# A nanobody against an HTH cro/C1-type domain-containing protein

The nanobody covers a surface of its target, an HTH cro/C1-type domain-containing protein, made of an N-terminal loop and the helices that follow it. Aromatic and aliphatic side chains share this surface with aspartates and glutamates, and all three CDRs and part of the framework touch it.

Target sequence: MAIKTERWDAAEFLNDEEDIRLYLEAAFEDGEPAIIRAALNDVARARGMTALAKETGLSREALYKALGENGNPTLDTLVKLTRALGVRLSIAA

Starting nanobody: QVQLQESGGGLVQAGGSLRLSCTTSGRTSLYALVSWFRQAPGEEREFVGAIARSGKSTDYADSVKGRFTISRDNAKNTFYLQMNSLKTEDTAVYYCAAARILTGRSESSFDYWGQGTQVTVSS

Modelled complex:
Amino acid sequence: MAIKTERWDAAEFLNDEEDIRLYLEAAFEDGEPAIIRAALNDVARARGMTALAKETGLSREALYKALGENGNPTLDTLVKLTRALGVRLSIAA
Amino acid sequence: QVQLQESGGGLVQAGGSLRLSCTTSGRTSLYALVSWFRQAPGEEREFVGAIARSGKSTDYADSVKGRFTISRDNAKNTFYLQMNSLKTEDTAVYYCAAARILTGRSESSFDYWGQGTQVTVSS
Repeated sequence: MAIKTERWDAAEFLNDEEDIRLYLEAAFEDGEPAIIRAALNDVARARGMTALAKETGLSREALYKALGENGNPTLDTLVKLTRALGVRLSIAA
Repeated sequence: QVQLQESGGGLVQAGGSLRLSCTTSGRTSLYALVSWFRQAPGEEREFVGAIARSGKSTDYADSVKGRFTISRDNAKNTFYLQMNSLKTEDTAVYYCAAARILTGRSESSFDYWGQGTQVTVSS
């Protein structure tokens, strides 16, 4: 018996800045690195990897690698990426 | 921890309507996506529909498009399934589920599940 799965294209759910902000907020509130990385990857794909690479000054290859399944983005990469996505990192009490 | 509880199931005649509720213990900010699934006797659990945290983006299985509507009330930590024009084929146990990220429509994509509520549509 074959198991079939169906994946969404996250871009269909990430249509405006509020959707993107709330998605990222939920991921960071969760705190698990794999969840955060997956959410950033989804948002980056929805925004466009080429455009985001240009805005951040990173290569497309560097973005794909950092945000991929086994990626480990640097702090500098995270700061550049979140700024380019129109959000800011902060600490909640 | 996160807990989901469905309510509002029951017996309804074909052509009728029913509204299911799912109440969460915890903040809805923990869920990128909330969804309804259903399972008919002898069948596998199937996707019914989902709504994103903002409430703006939704997705529905083809079998329920135009008849079912998902909504959420973040102030009450509750989301709903409005079922209209019900058919006997809609008879199932309905489950609410929540996901931390947008990975897919399969049961394995959802992190948290309720215990289910029975909906029976009679002819």

Numbering runs sequentially along each chain and follows no antibody scheme. The structures are modelled, and every effect on binding is computed rather than measured. Each variant is built on the running best, initially the starting nanobody, and ranked against it.

## CDR3 across the helices and the N-terminal loop

The first variant combines R100H and S106N in CDR3. The binder's R100 forms salt bridges with target D30 and E32 and rests against I35, while binder S106 touches target T5. The pair underperforms in silico, and no reliable pose emerges. Losing the arginine's charge is a plausible cause, but this variant cannot separate the substitutions.

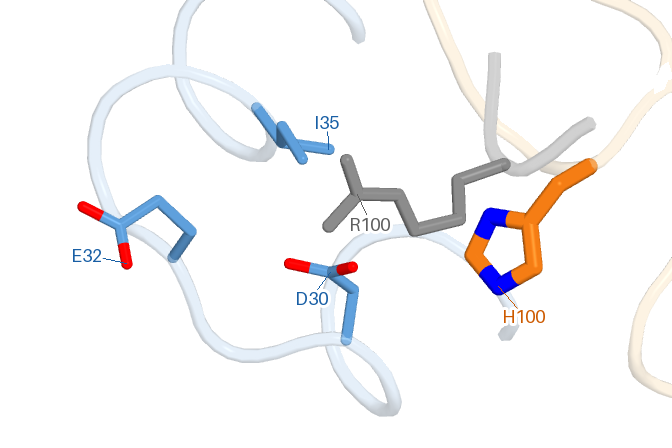
R100H near target D30, E32 and I35, with the old side chain gray, the new one orange and target residues blue. Dashes in these pictures mark polar contacts in a single prediction; a bond that most other predictions lack is treated as absent in the text.

Next comes R100H alone, replacing the same salt-bridging arginine while keeping S106. Predicted binding is weaker, again with an uncertain pose. R100H is therefore enough to do harm, probably because histidine is shorter and mostly neutral, a poor partner for carboxylates. The effect of S106N by itself remains unknown.

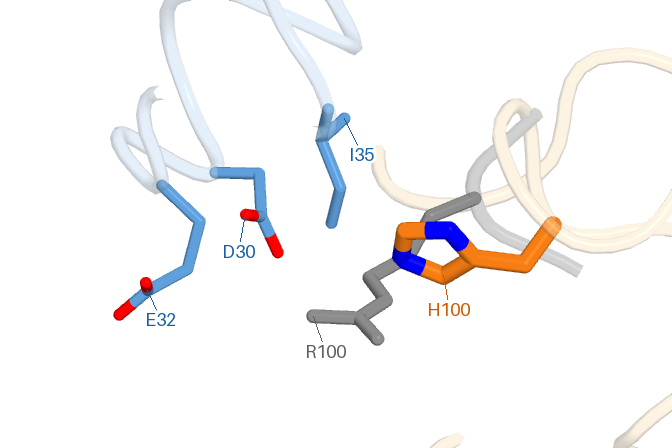
R100H on its own, beside target D30, E32 and I35.

L102N changes a CDR3 leucine that sits among target A10, F13, L14 and Y23, with its backbone hydrogen-bonded to Y23. The substitution is predicted to impair binding. The complex cannot be modelled with confidence, but a polar amide would likely shed water in this hydrophobic pocket without finding compensating partners.

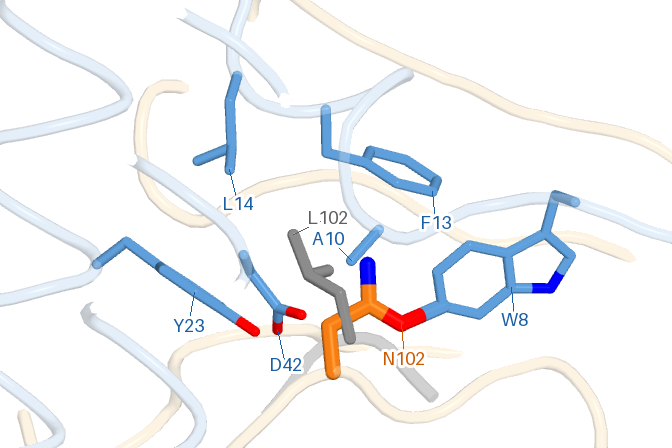
L102N among target A10, F13, L14 and Y23.

R105I lies where CDR3 meets the target's N-terminal loop. The arginine lies against target E6 and W8, engaging E6 through both a salt bridge and a main-chain hydrogen bond. This change is computed to be unfavorable, so the starting nanobody remains the running best. Without a dependable pose, we can only infer that a short, branched side chain cannot stand in for arginine's reach and charge.

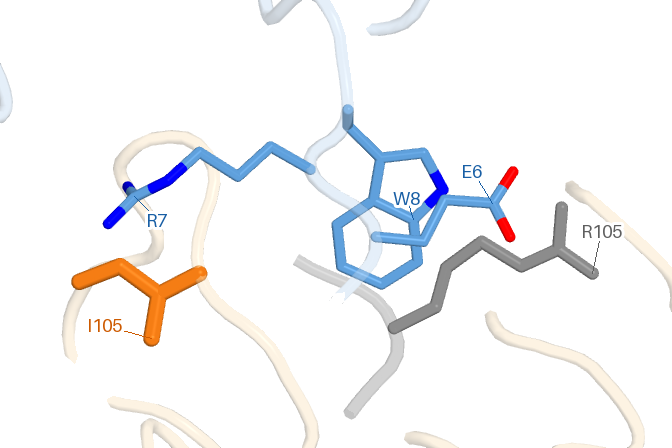
R105I laid onto the earlier design's pose, with target E6, R7 and W8.

## Around target W8 and I35

L33V in CDR1 comes together with T103E in CDR3. Binder L33 contacts target W8 and F13, whereas T103 only grazes target E6, R7 and W8. Predicted binding is much stronger, and both substitutions are carried forward.

V33 keeps the contact with target W8 but leaves F13. E103 gains a salt bridge to target R7 and a main-chain hydrogen bond with W8. Elsewhere, binder L30 now reaches target D30, and binder I101 reaches target A39. Closer pairing with the target's loop is an attractive explanation, although neither substitution is tested alone.

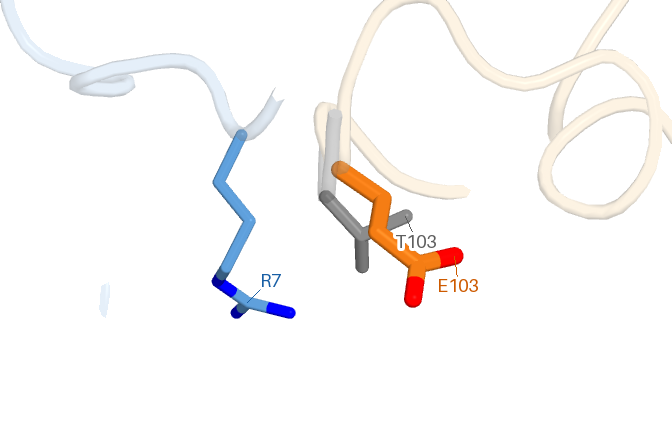
T103E beside target R7.

I101S replaces a CDR3 isoleucine that lies against target Y23, I35 and A39. The variant underperforms the new running best by a wide margin in silico and yields no trustworthy pose. Serine is presumably too small and polar to cover this nonpolar patch between helices.

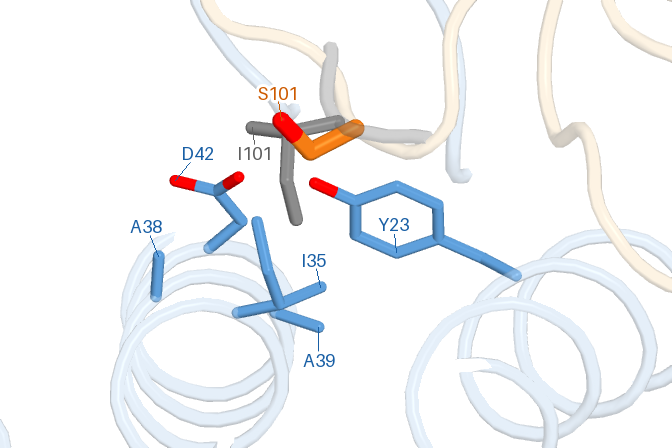
I101S facing target Y23, I35, A38 and A39.

G104E adds a side chain where a CDR3 glycine just brushes target E6, R7 and W8. It is expected to reduce affinity sharply. The glutamate makes hardly any contact either, and binder E103 loses its salt bridge to target R7, though binder A52 picks up target F13. The extra charge may disturb its neighbor, or the loop may need glycine's backbone freedom.

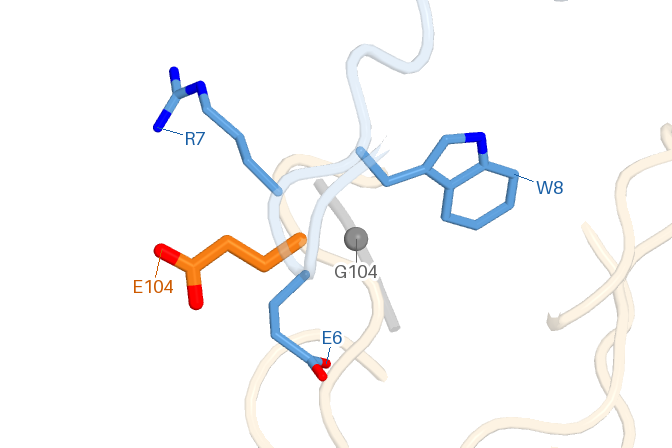
G104E alongside target E6, R7 and W8.

With R100M, methionine replaces the arginine that, in the running best, pairs with target D30 and leans on I35. Predicted binding is far weaker. M100 touches D30, but the salt bridge and the I35 contact are gone. Taken with the histidine result, this suggests that the position needs a positive charge on a long side chain.

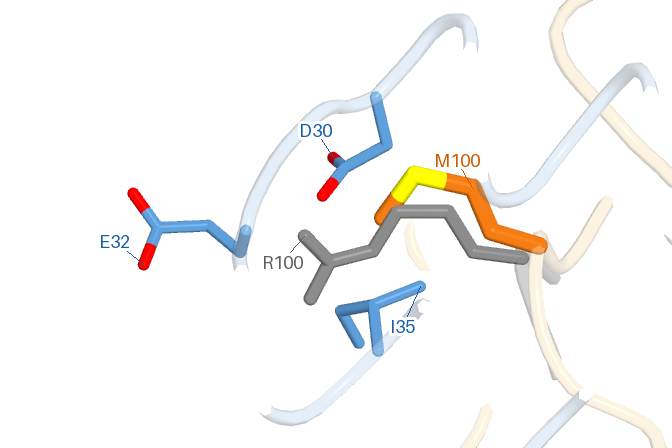
R100M near target D30, E32 and I35.

The next variant pairs G104Y with F110L, both in CDR3. The glycine skims the target's loop, and the phenylalanine rests on target W8. Together they are computed to be strongly unfavorable.

Y104 reaches target F13, as do binder A52 and D59, but L110 has no stable contact, and binder V33, F47 and A50 all come away from target W8. Disrupted packing around that tryptophan probably outweighs the gains, though either substitution could be responsible.

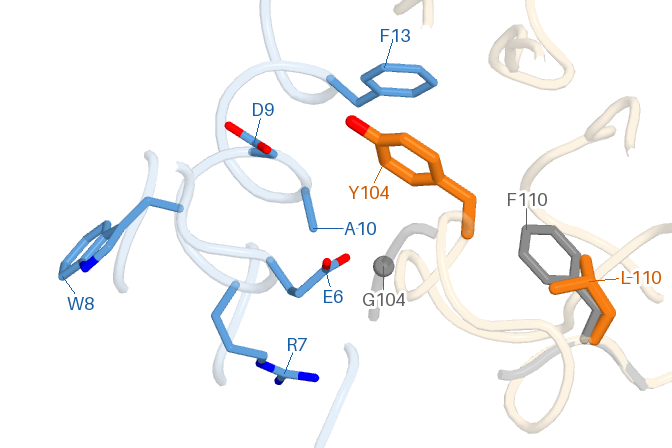
G104Y and F110L with target residues E6 through A10 and F13.

R105M changes the binder arginine that lies along target E6 and W8 and shares a main-chain hydrogen bond with E6. It is predicted to impair binding severely. M105 retains only the W8 contact, and the salt bridge from binder E103 to target R7 disappears. Farther off, binder L30 leaves target D30, and binder S57 switches its hydrogen bond from the target's E12 backbone to D19. Both hydrophobic replacements fare poorly, so arginine may help align CDR3 with the target's loop.

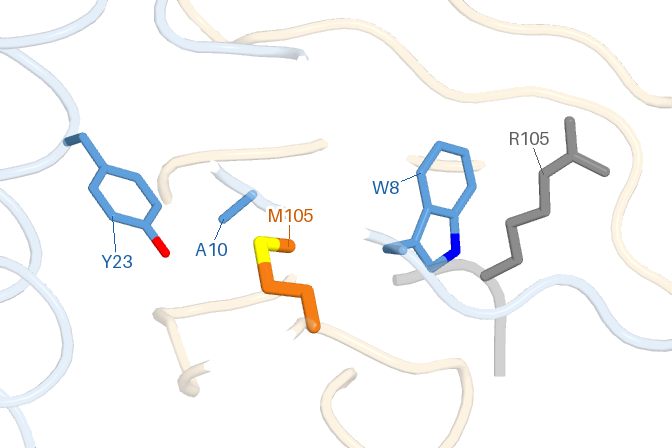
R105M with target W8, A10 and Y23, the old binder laid onto the new pose.

I101L swaps the binder isoleucine on target Y23, I35 and A39 for its isomer. This variant outperforms the running best in silico and takes its place. Leucine keeps those contacts and adds target A38, so branching farther from the backbone seems to fit the patch better. The salt bridge between binder E103 and target R7 is lost, which suggests that it is not essential.

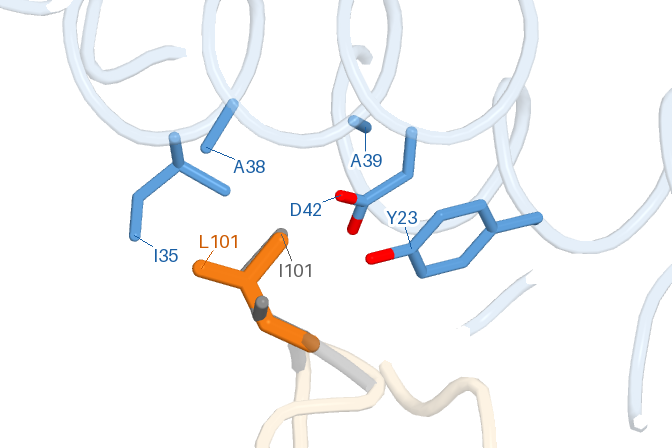
I101L against target Y23, I35, A38 and A39.

## CDR2 and CDR1 along the acidic helix

S54G removes a CDR2 serine that hydrogen-bonds to target D19. The expected result is a large reduction in affinity. Glycine still bonds to D19 through its backbone, but binder K56 loses its salt bridges to target D16 and E18, and binder S57 its bond to the target's E12 backbone. New packing against target F13 and E29 apparently does not compensate. The serine may hold CDR2 in a shape that supports its neighbors.

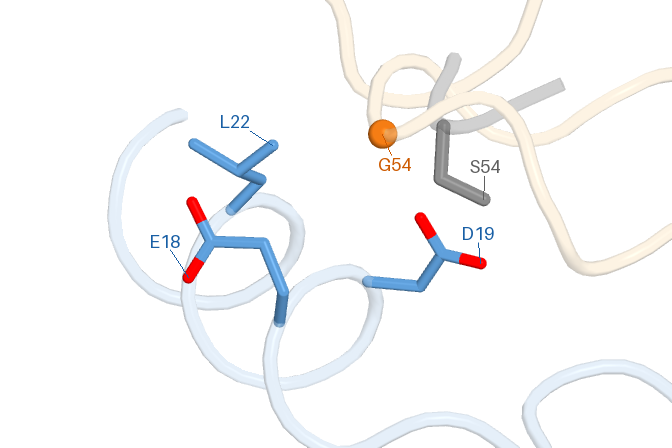
S54G near target E18, D19 and L22.

In CDR1, L30S shortens a leucine lying against target E29 and D30. Predicted binding is stronger, and the substitution joins the running best. S30 touches only E29. A small hydroxyl side chain probably suits this acidic edge better than a greasy one, because it lets the carboxylates stay hydrated.

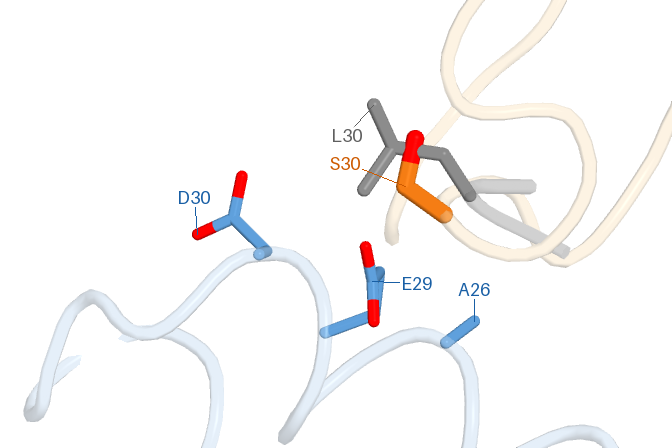
L30S beside target A26, E29 and D30.

## Around target F13, L22 and Y23

L102F puts a ring in place of the binder leucine among target A10, F13, L14 and Y23. It is computed to be unfavorable. Phenylalanine keeps the same partners and the backbone hydrogen bond to Y23, while binder S29 slips off target E25. The contacts explain little here, though the ring may be too bulky for the pocket.

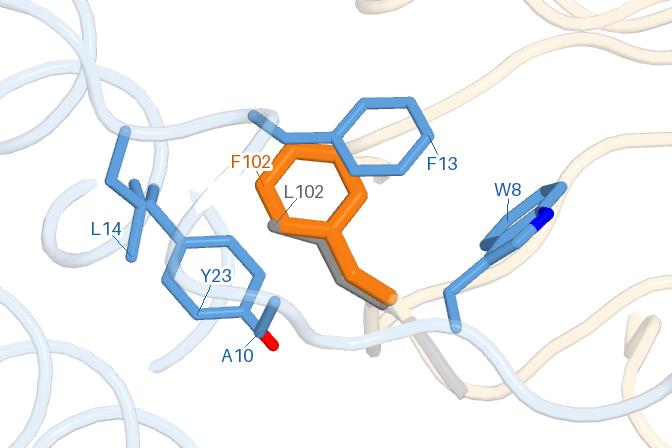
L102F among target W8, A10, F13, L14 and Y23.

R53V replaces a CDR2 arginine that lies on target L22, hydrogen-bonds to its backbone and forms a salt bridge with E25. Predicted binding is essentially unchanged, and the running best keeps R53. Valine makes no persistent contact, while binder S30 gains target D30 and binder S29 loses target E25. The arginine's interactions may only just repay the cost of desolvating and ordering it.

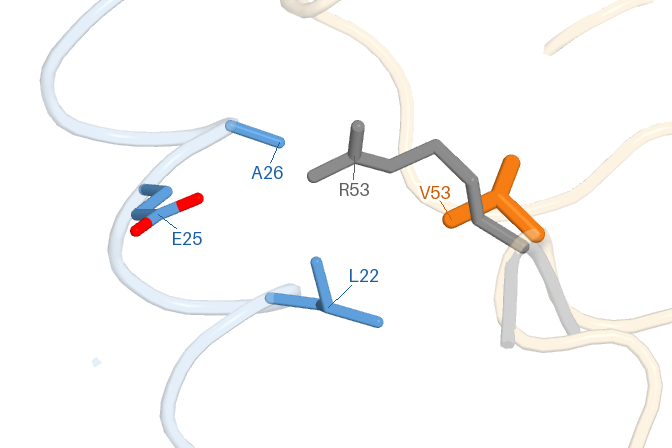
R53V near target L22, E25 and A26.

Also in CDR2, D59L changes an aspartate that both touches target W8 and hydrogen-bonds to it. The variant underperforms badly in silico. Leucine contacts target W8 and F13, but the hydrogen bond is gone. Binder V33 and A52 gain F13, while the losses include binder L102's contact with target A10 and binder R100's packing against target D30. The aspartate likely positions the tryptophan in a way that extra hydrophobic contact cannot.

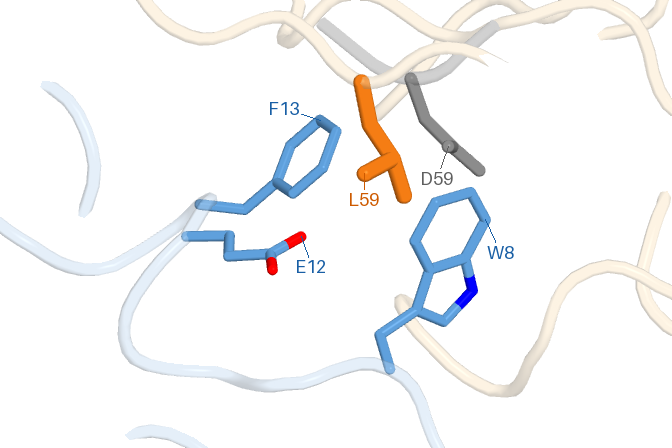
D59L beside target W8, E12 and F13.

L102I moves the branch point of the binder leucine that contacts target A10, F13, L14 and Y23. The computed effect is about neutral, so L102 stays. Isoleucine preserves those contacts and the backbone bond to Y23 and adds target W8, while binder R105 settles against target E6. Set beside asparagine and phenylalanine, it suggests that the pocket prefers a medium-sized aliphatic side chain and tolerates either branching.

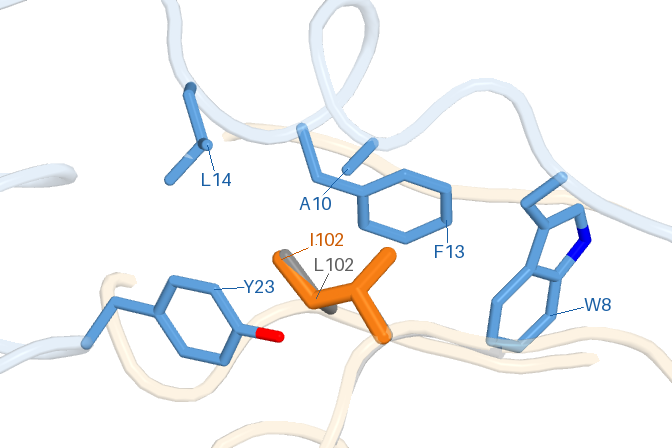
L102I among target W8, A10, F13, L14 and Y23.

## The interface as a whole

The best design overall carries L30S, L33V, I101L and T103E. Its predicted binding is much stronger than that of the starting nanobody, and its interface is modelled with confidence.

Final nanobody: QVQLQESGGGLVQAGGSLRLSCTTSGRTSSYAVVSWFRQAPGEEREFVGAIARSGKSTDYADSVKGRFTISRDNAKNTFYLQMNSLKTEDTAVYYCAAARLLEGRSESSFDYWGQGTQVTVSS

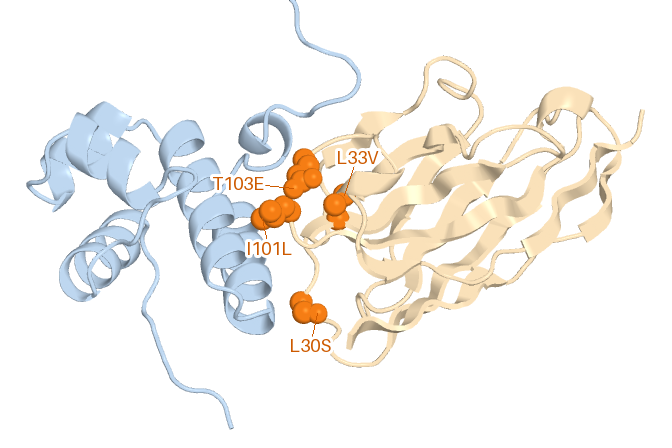
The final complex, with the target pale blue, the binder pale orange and side chains that differ from the start as orange spheres.

The predictions favor a binder whose CDR3 fills the target's nonpolar patches with aliphatic side chains: leucine at 101 against target Y23, I35, A38 and A39, and leucine or isoleucine at 102 near target F13 and L14. They also favor arginine at 100 opposite target D30, and glycine at 104 and arginine at 105 along the target's N-terminal loop. Binder E103, which pairs main chain to main chain with that loop, is favored in combination with V33.

In the best model, target W8 is surrounded by binder V33, F47, A50, R105 and F110 and hydrogen-bonded by binder D59. Along the acidic helix, the predictions prefer serine at binder positions 30 and 54, with K56 reaching the target's carboxylates, while position 53 tolerates valine.

The changes to avoid, on these predictions, are small or polar residues at 101, an amide or aromatic ring at 102, uncharged replacements at 100 or 105, a large side chain at 104, glycine at 54, and trading the hydrogen bond at 59 for hydrophobic bulk.